Mutating a nanobody against a Streptomyces STAS domain-containing protein

The target was a STAS domain-containing protein from Streptomyces: MSLPSYPLAGRRVIKVYDVIDIGTMARVESELFPLIRDCSARGVVIDLHAPLLTSTGIDLLLAARDLAVRHGLAWSVVARRPAPHRVTAITGTTYALGLCADLKDALRIATPPTGRC

The starting binder was this nanobody, numbered sequentially along its chain: DVQLVESGGGLVHPGGSLRLSCAASGRTFDIIAMGWFRQAPGKDREFVAAIILSNGRTYYADSVQGRFTISRDNDKNSVYLQMNSLKPEDTAVYYCAAKEWLTGVGEPEAYDYWGRGTQVTVSS

Predicted complex (target, then binder):
């Protein structure tokens, strides 16, 4: 079963409900990376509904961001739950992930941090 | 559609050093990780080292930890293996490999692209 996704405002929004951890990581990447590689929109938004964000999840999302940037795609992550915002703030990864609180903020990001590559 | 070319192999005395290089070309946009494997005569291909291109995280086989260092050059899609304190047991053909997935860095089955290999011989 592929991750749910839909077009919005020139972006491909990809919804992630599962906590990304060692047990789910292979499945999530097998569904996520093809959506990025085959994306015809101008960018990708990860709509993260999971209640937690692990260090494994941060690693996967950073690899996905790097992949998206190399494909010329705009990138942002929306975290719906409080814990991912806390973890990224503590680990200093908020900016690298392009983390936003809601879709409206994510869609306003015209130039995600493409210079990091 | 990805080509991997190794270089830097050769003959060296025990205790010596070599630096292997691997250049990736072609459709490199999709490469997530690169690594090195080796195969000695009569043995299975074994993991040596890998690096995740997005964050620089490295992985090493126990047998080479502390002696070998993998590194990358983001500008050229190249990885390097610095091999110090070489032992006769390091003698093998060394293969560069690349993968499109984050998981399975130590598993040869998880790698999508392979180079032809370069011989490293450690002998008196």
């Amino acid at each position: 079963m592929s991750l749910p996704s839909y077009p919005l405002a020139g972006r491909r929004v990809i919804k992630v409900y599962d906590v990304i951890d060692i047990g789910t990581m292979a499945r999530v990447e097998s569904e996520l990376f093809p959506l990025i590689r085959d994306c015809s929109a101008r960018g990708v938004v990860i709509d993260l509904h999971a209640p937690l964000l692990t260090s494994t999840g941060i690693d996967l999302l950073l690899a996905a961001r790097d992949l998206a940037v190399r494909h010329g795609l705009a990138w942002s992550v929306v975290a719906r739950r409080p814990a991912p915002h806390r973890v990224t703030a503590i680990t200093g990864t908020t900016y690298a992930l392009g983390l936003c609180a809601d879709l409206k903020d994510a869609l306003r990001i015209a130039t995600p941090p493409t210079g990091r590559c | 559609d990805v080509q991997l070319v190794e270089s830097g192999g050769g003959l060296v005395h025990p205790g010596g050093s070599l630096r292997l290089s691997c250049a990736a070309s072609g459709r490199t946009f999709d490469i997530i990780a690169m690594g090195w494997f080796r195969q000695a005569p009569g043995k299975d291909r074994e993991f040596v080292a890998a690096i995740i291109l997005s964050n620089g995280r490295t992985y090493y086989a126990d047998s080479v930890q502390g002696r070998f260092t993998i590194s990358r050059d983001n500008d050229k899609n190249s990885v390097y293996l610095q091999m110090n304190s070489l032992k006769p047991e390091d003698t093998a053909v060394y293969y560069c490999a690349a993968k499109e997935w984050l998981t399975g860095v130590g598993e040869p089955e998880a790698y999508d692209y392979w180079g032809r290999g370069t011989q490293v011989t450690v002998s008196s």

None of these binders was made or assayed, so all structures and effects on binding are predictions.

The first mutant changed binder Phe29 to Leu and Leu102 to Pro, and it ranked far lower than the starting design, which remained the template. In CDR1, the backbone of Phe29 had hydrogen-bonded to target Arg70. In CDR3, Leu102 had rested against target Met25 and Leu60, with a backbone hydrogen bond to target Glu29. The mutant could not be placed reliably on the target. Proline lacks a backbone NH and may have disrupted the Glu29 bond, though either mutation could have been responsible.

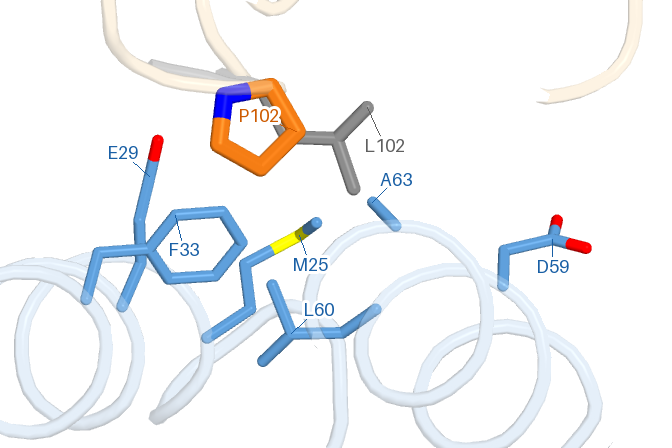
Binder Leu102 to Pro near target Met25, Glu29 and Leu60, with the old side chain gray, the new one orange and target residues blue. Dashes in these pictures mark polar contacts in a single prediction; the discussion ignores those that don't recur across predictions.

Changing Glu100 to Asp and Thr103 to Ser, both in CDR3, left computed binding about level, and neither was kept. Asp100 preserved a backbone hydrogen bond to target Arg37. Ser103 retained threonine's backbone and side-chain hydrogen bonds to target Glu29, but lost its packing against target Met25, Ala26 and Glu29. This suggested that the hydroxyl mattered more than the methyl group.

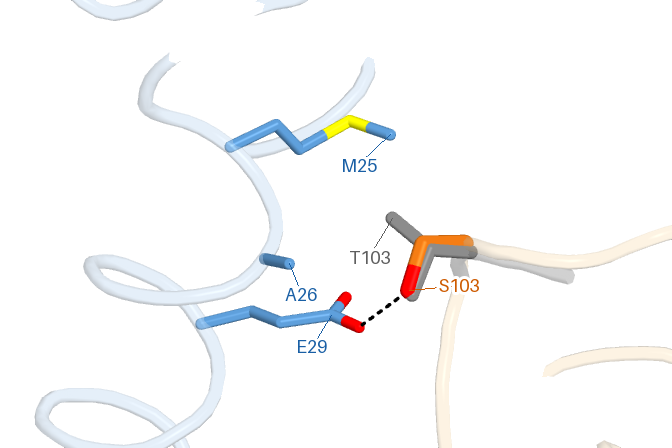
Binder Thr103 to Ser beside target Met25, Ala26 and Glu29.

Asp30 to Arg in CDR1, together with Thr103 to Arg, was predicted to weaken binding greatly. Asp30 had formed a salt bridge with target Arg37 and a hydrogen bond with target His71. No dependable bound structure emerged. Reversing the charge beside Arg37 could have caused repulsion, while arginine at binder position 103 may have been too long to replace the hydroxyl.

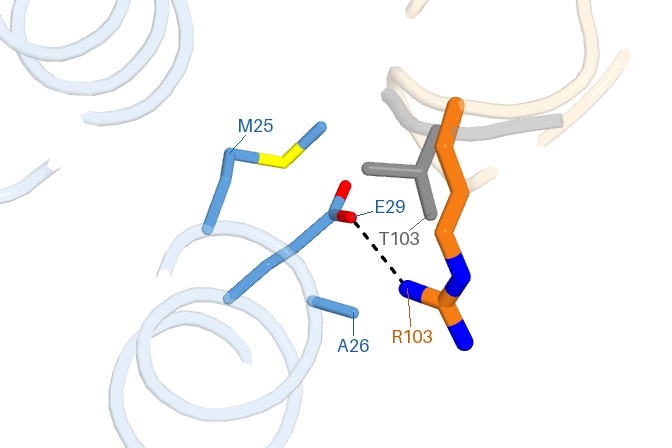
Binder Thr103 to Arg with target Met25, Ala26 and Glu29.

With Leu102 to Trp and Thr103 to Ile in CDR3, computed binding went down sharply. The original pair had fitted against target Met25 and hydrogen-bonded to target Glu29, whereas the mutant had no settled position. Tryptophan is much bulkier than leucine and isoleucine has no hydroxyl, so crowding and a lost hydrogen bond were both plausible causes.

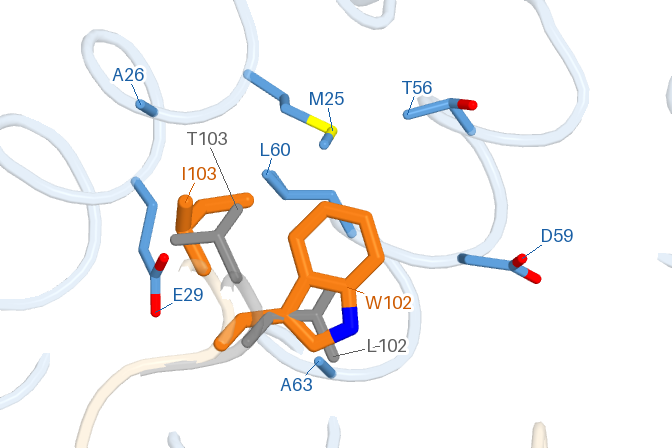
Binder Leu102 to Trp and Thr103 to Ile near target Met25, Ala26, Glu29 and Leu60.

The single CDR3 mutation Trp101 to Ser ranked lower than the template. The tryptophan had lain across target Glu29, Ser30, Phe33 and Pro34, and without it the binder's placement became uncertain. Serine was probably too small to cover the helical surface that the broad indole ring had buried.

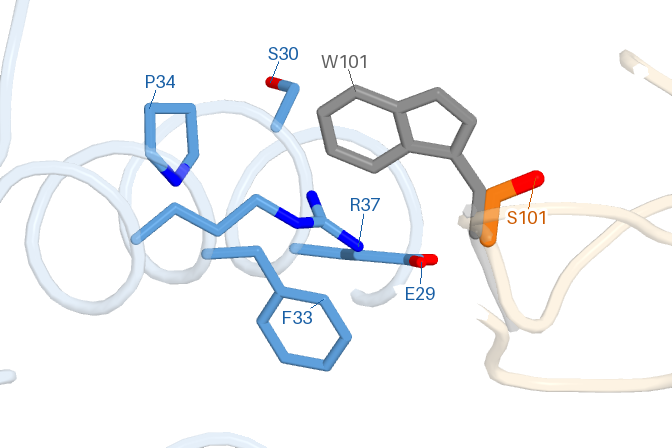
Binder Trp101 to Ser facing target Glu29, Ser30, Phe33 and Pro34.

Pairing binder Asp30 to Tyr with Thr103 to Ile was predicted to destabilize the complex severely. Tyrosine removed the negative charge facing target Arg37, and isoleucine removed the hydroxyl facing target Glu29. Either loss could have mattered, and the mutant gave no trustworthy structure in which to inspect new contacts.

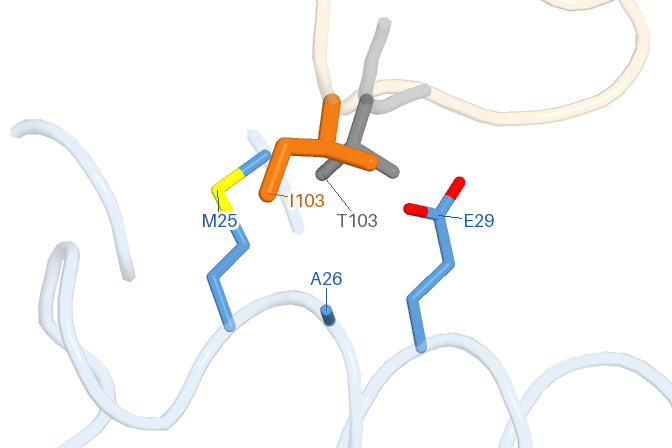
Binder Thr103 to Ile beside target Met25, Ala26 and Glu29.

The next mutant carried Glu100 to Trp and Trp101 to Gly in CDR3, and it ranked far lower. In the template, these positions supplied a backbone bond to target Arg37 and the ring covering target Phe33 and Pro34. The mutant's binding arrangement was unresolved. A tryptophan one position earlier apparently could not stand in for the original, and glycine may also have loosened the loop.

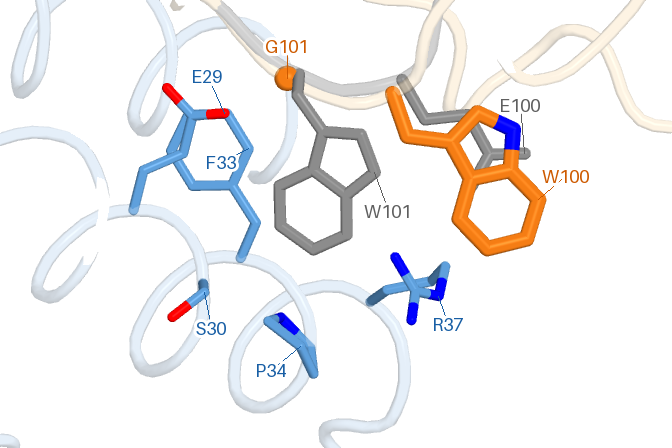
Binder Glu100 to Trp and Trp101 to Gly near target Phe33, Pro34 and Arg37.

On its own, Ile32 to Trp in CDR1 was predicted to diminish binding greatly. Isoleucine had nestled against target Phe33 and Leu67, but with tryptophan no clear complex was obtained. Both side chains are hydrophobic, so the likely problem was fitting a large, rigid ring between two target helices.

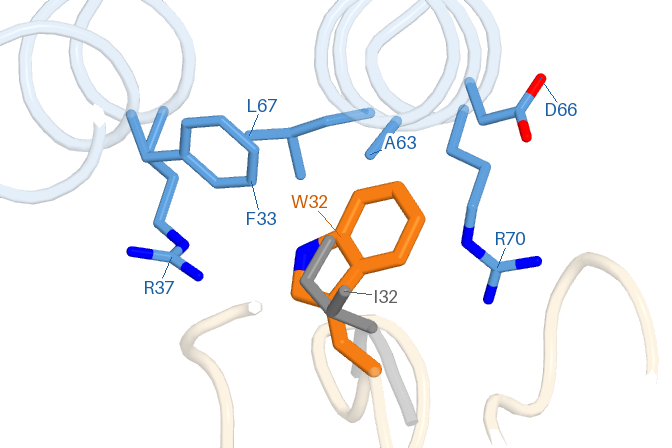
Binder Ile32 to Trp among target Phe33, Arg37, Leu67 and Arg70.

Changing Arg57 to Pro in CDR2 made little difference to the ranking, and the template stayed as it was. The salt bridge to target Asp59 disappeared and proline made no lasting contact, while binder Phe29 gained packing against target Arg70. Either the bridge contributed little or the new packing offset its loss.

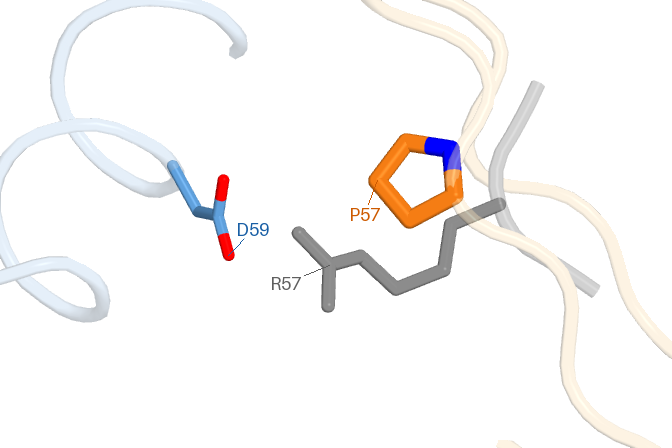
Binder Arg57 to Pro near target Asp59.

Binder Arg57 to Lys combined with Thr103 to Ser was predicted to strengthen binding, and this mutant became the template. Lys57 kept the salt bridge to target Asp59, Ser103 kept the hydrogen bonds to target Glu29 while shedding threonine's packing, and binder Phe29 came to rest on target Arg70. Serine had brought no gain alongside Asp100, which hinted at a role for lysine, but neither mutation was tried alone.

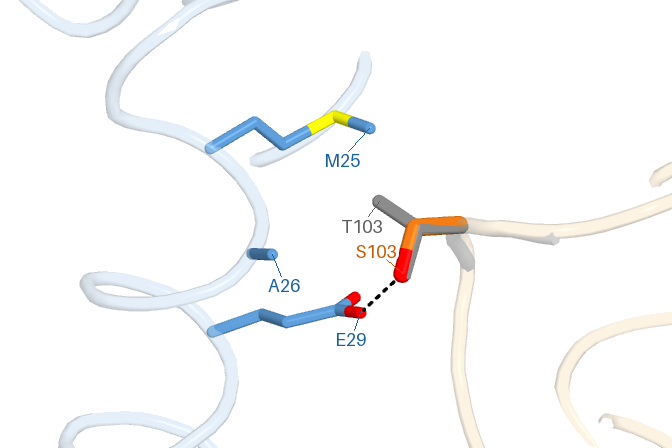
Binder Thr103 to Ser with target Met25, Ala26 and Glu29.

On this new template, Ser54 to Arg in CDR2 and Leu102 to Val in CDR3 sent computed binding far down. Ser54 had sat against target Ala63 and Asp66, and Leu102 against target Met25, Asp59 and Leu60. The mutant's contacts could not be established. Arginine may have been too large despite the nearby acid, or valine too short to reach leucine's partners.

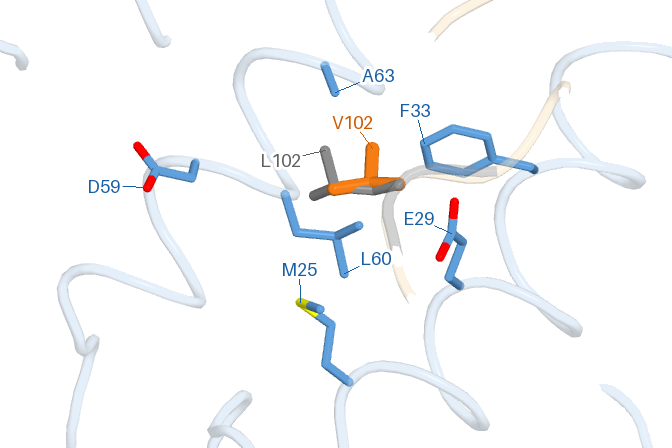
Binder Leu102 to Val near target Met25, Asp59 and Leu60.

A mutant with Asp30 to Asn and Ile31 to Leu in CDR1 ranked about even with the template and was not carried forward. Asn30 gave up the salt bridge but hydrogen-bonded to target Arg37 and His71, and Leu31 maintained the backbone bond to target Arg70. The charge at binder position 30 thus seemed dispensable when a similarly shaped polar group took over.

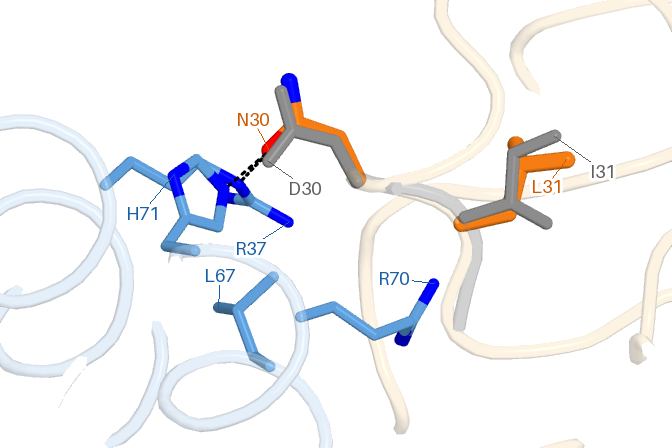
Binder Asp30 to Asn and Ile31 to Leu beside target Arg37, Arg70 and His71.

Ser54 to Asn in CDR2 was predicted to weaken binding. Serine had touched both Ala63 and Asp66 of the target, whereas asparagine touched only Asp66. The larger amide probably could not sit as close to the helix, which would also fit the earlier mutant carrying arginine here.

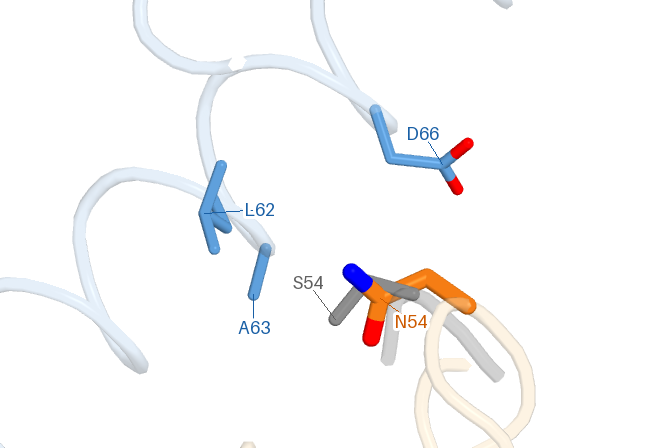
Binder Ser54 to Asn facing target Leu62, Ala63 and Asp66.

Computed binding went down steeply when binder Ile32 was changed to Thr. Isoleucine had packed against target Phe33, but threonine only grazed that ring and target Arg37. A new contact between binder Leu102 and target Ala63 did not compensate. Taken with the tryptophan result, this suggested that position 32 needed both hydrophobic character and moderate size.

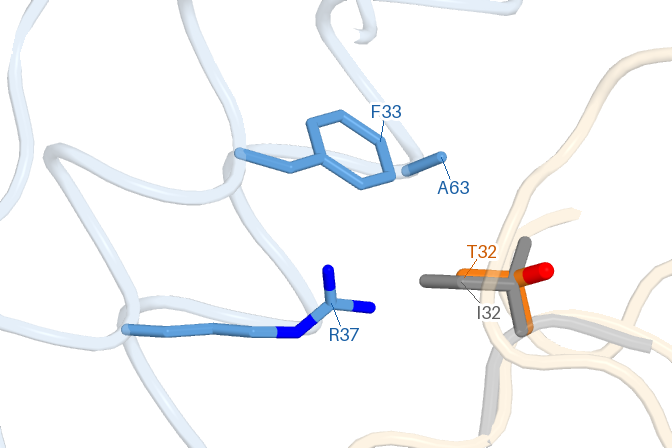
Binder Ile32 to Thr near target Phe33, Arg37 and Ala63.

Thr28 to Asn in CDR1 with Leu102 to Ile in CDR3 ranked far lower. Asn28 lost threonine's backbone bond to target Arg70 and merely brushed it. Ile102 kept contact with target Met25, Glu29 and Leu60, but exchanged target Asp59 for Ala63. These modest shifts did not readily explain so large a drop, although isoleucine branches closer to the backbone and may have strained the loop.

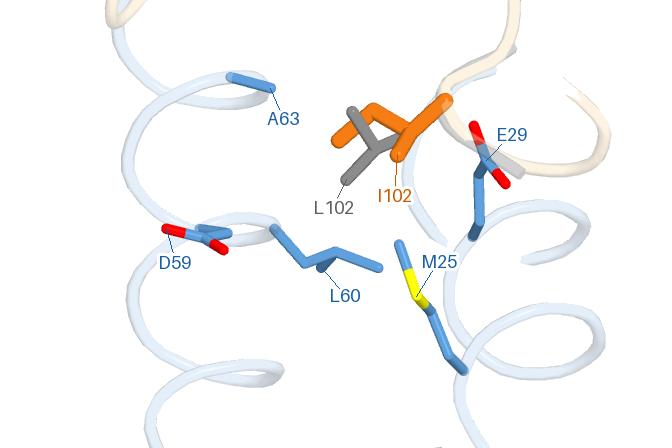
Binder Leu102 to Ile among target Met25, Glu29, Asp59, Leu60 and Ala63.

The CDR3 mutation Ser103 to Gly was predicted to destabilize the complex greatly. Serine had held target Glu29 through both backbone and hydroxyl, and the glycine mutant had no well-defined bound position. Because serine and threonine were both accommodated here, the missing hydroxyl was a likely cause, perhaps compounded by glycine's flexibility.

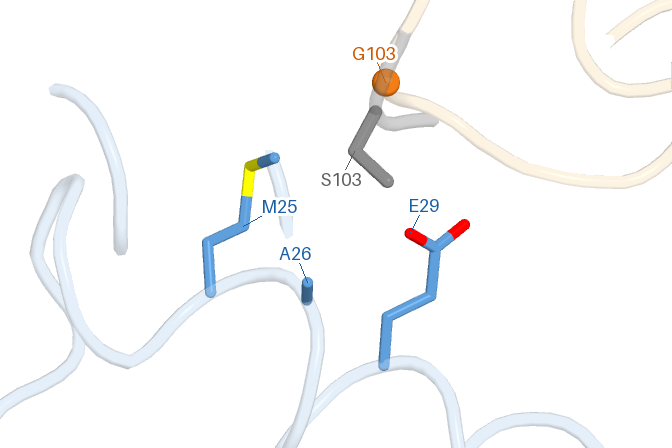
Binder Ser103 to Gly beside target Met25, Ala26 and Glu29.

Ala110 to Lys, farther along CDR3, was predicted to boost binding and was carried into the template. Neither residue made a persistent contact with the target, although binder Lys57 gained packing against target Asp59. The contacts offered no direct explanation, leaving an effect on loop shape or overall charge as possibilities.

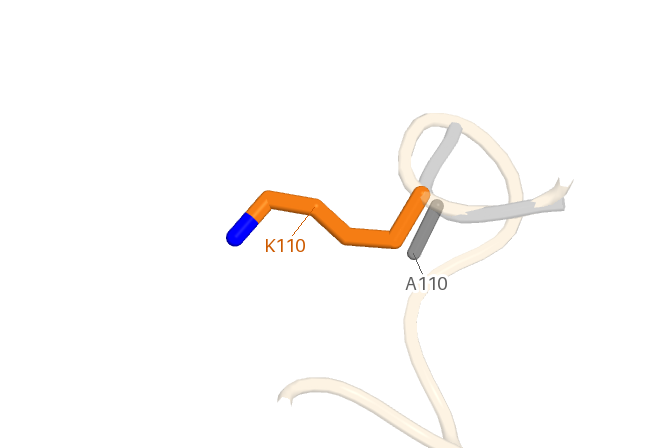
Binder Ala110 to Lys, with no target residue close enough to be drawn.

With Phe29 to Ile in CDR1, computed binding went up, and the mutant became the template. Like phenylalanine, isoleucine lay against target Arg70 and His71 and made a backbone bond to Arg70, while binder Lys57 lost its recent packing on target Asp59. The contacts did not account for the gain, though the smaller side chain may have suited the loop better.

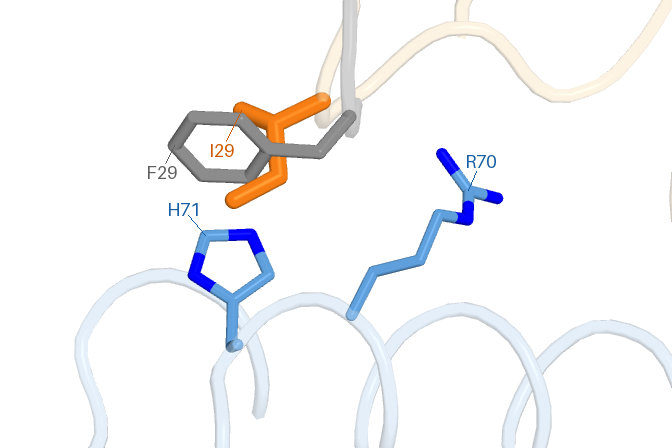
Binder Phe29 to Ile next to target Arg70 and His71.

The best design overall combined Phe29 to Ile, Arg57 to Lys, Thr103 to Ser and Ala110 to Lys, and ranked far higher than the start: DVQLVESGGGLVHPGGSLRLSCAASGRTIDIIAMGWFRQAPGKDREFVAAIILSNGKTYYADSVQGRFTISRDNDKNSVYLQMNSLKPEDTAVYYCAAKEWLSGVGEPEKYDYWGRGTQVTVSS

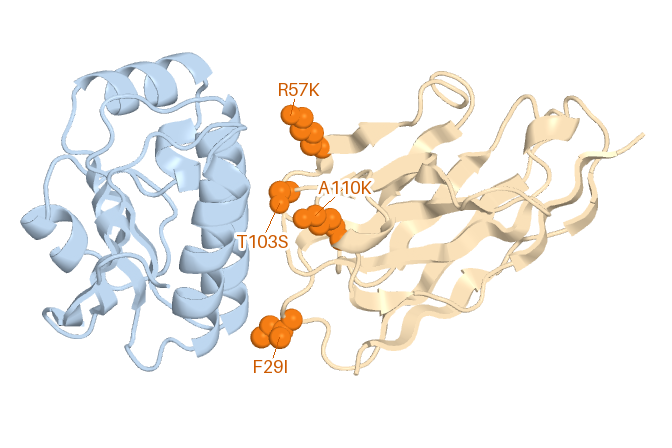
The final complex, with the target pale blue, the binder pale orange and side chains that differ from the start as orange spheres.

Against this helical site, the predictions favored a binder that preserved a closely fitted stretch of CDR3. That meant a broad aromatic ring at position 101 over target Phe33 and Pro34, leucine at 102 against target Met25 and Leu60, and a small hydroxyl-bearing residue at 103 to hold target Glu29. In the final design, Ser103 also packed against target Met25 and Ala26. Every replacement of Leu102 ranked far lower, though each came with a second mutation. Lysine was preferred to alanine at 110, away from direct contact.

In CDR1, the predictions favored isoleucine at 32 against target Phe33, isoleucine at 29 beside target Arg70 and His71, and a compact hydrogen-bonding residue, aspartate or asparagine, at 30 facing target Arg37. In CDR2, they favored a small serine at 54. Binder Lys57 and framework Lys76 formed salt bridges with target Asp59 and Asp66, respectively, although the former bridge appeared dispensable and the latter was never probed. The changes to avoid were shrinking binder Trp101, removing the hydroxyl at 103, making 32 bulky or polar, enlarging 54 and, less certainly, placing a large side chain at 30.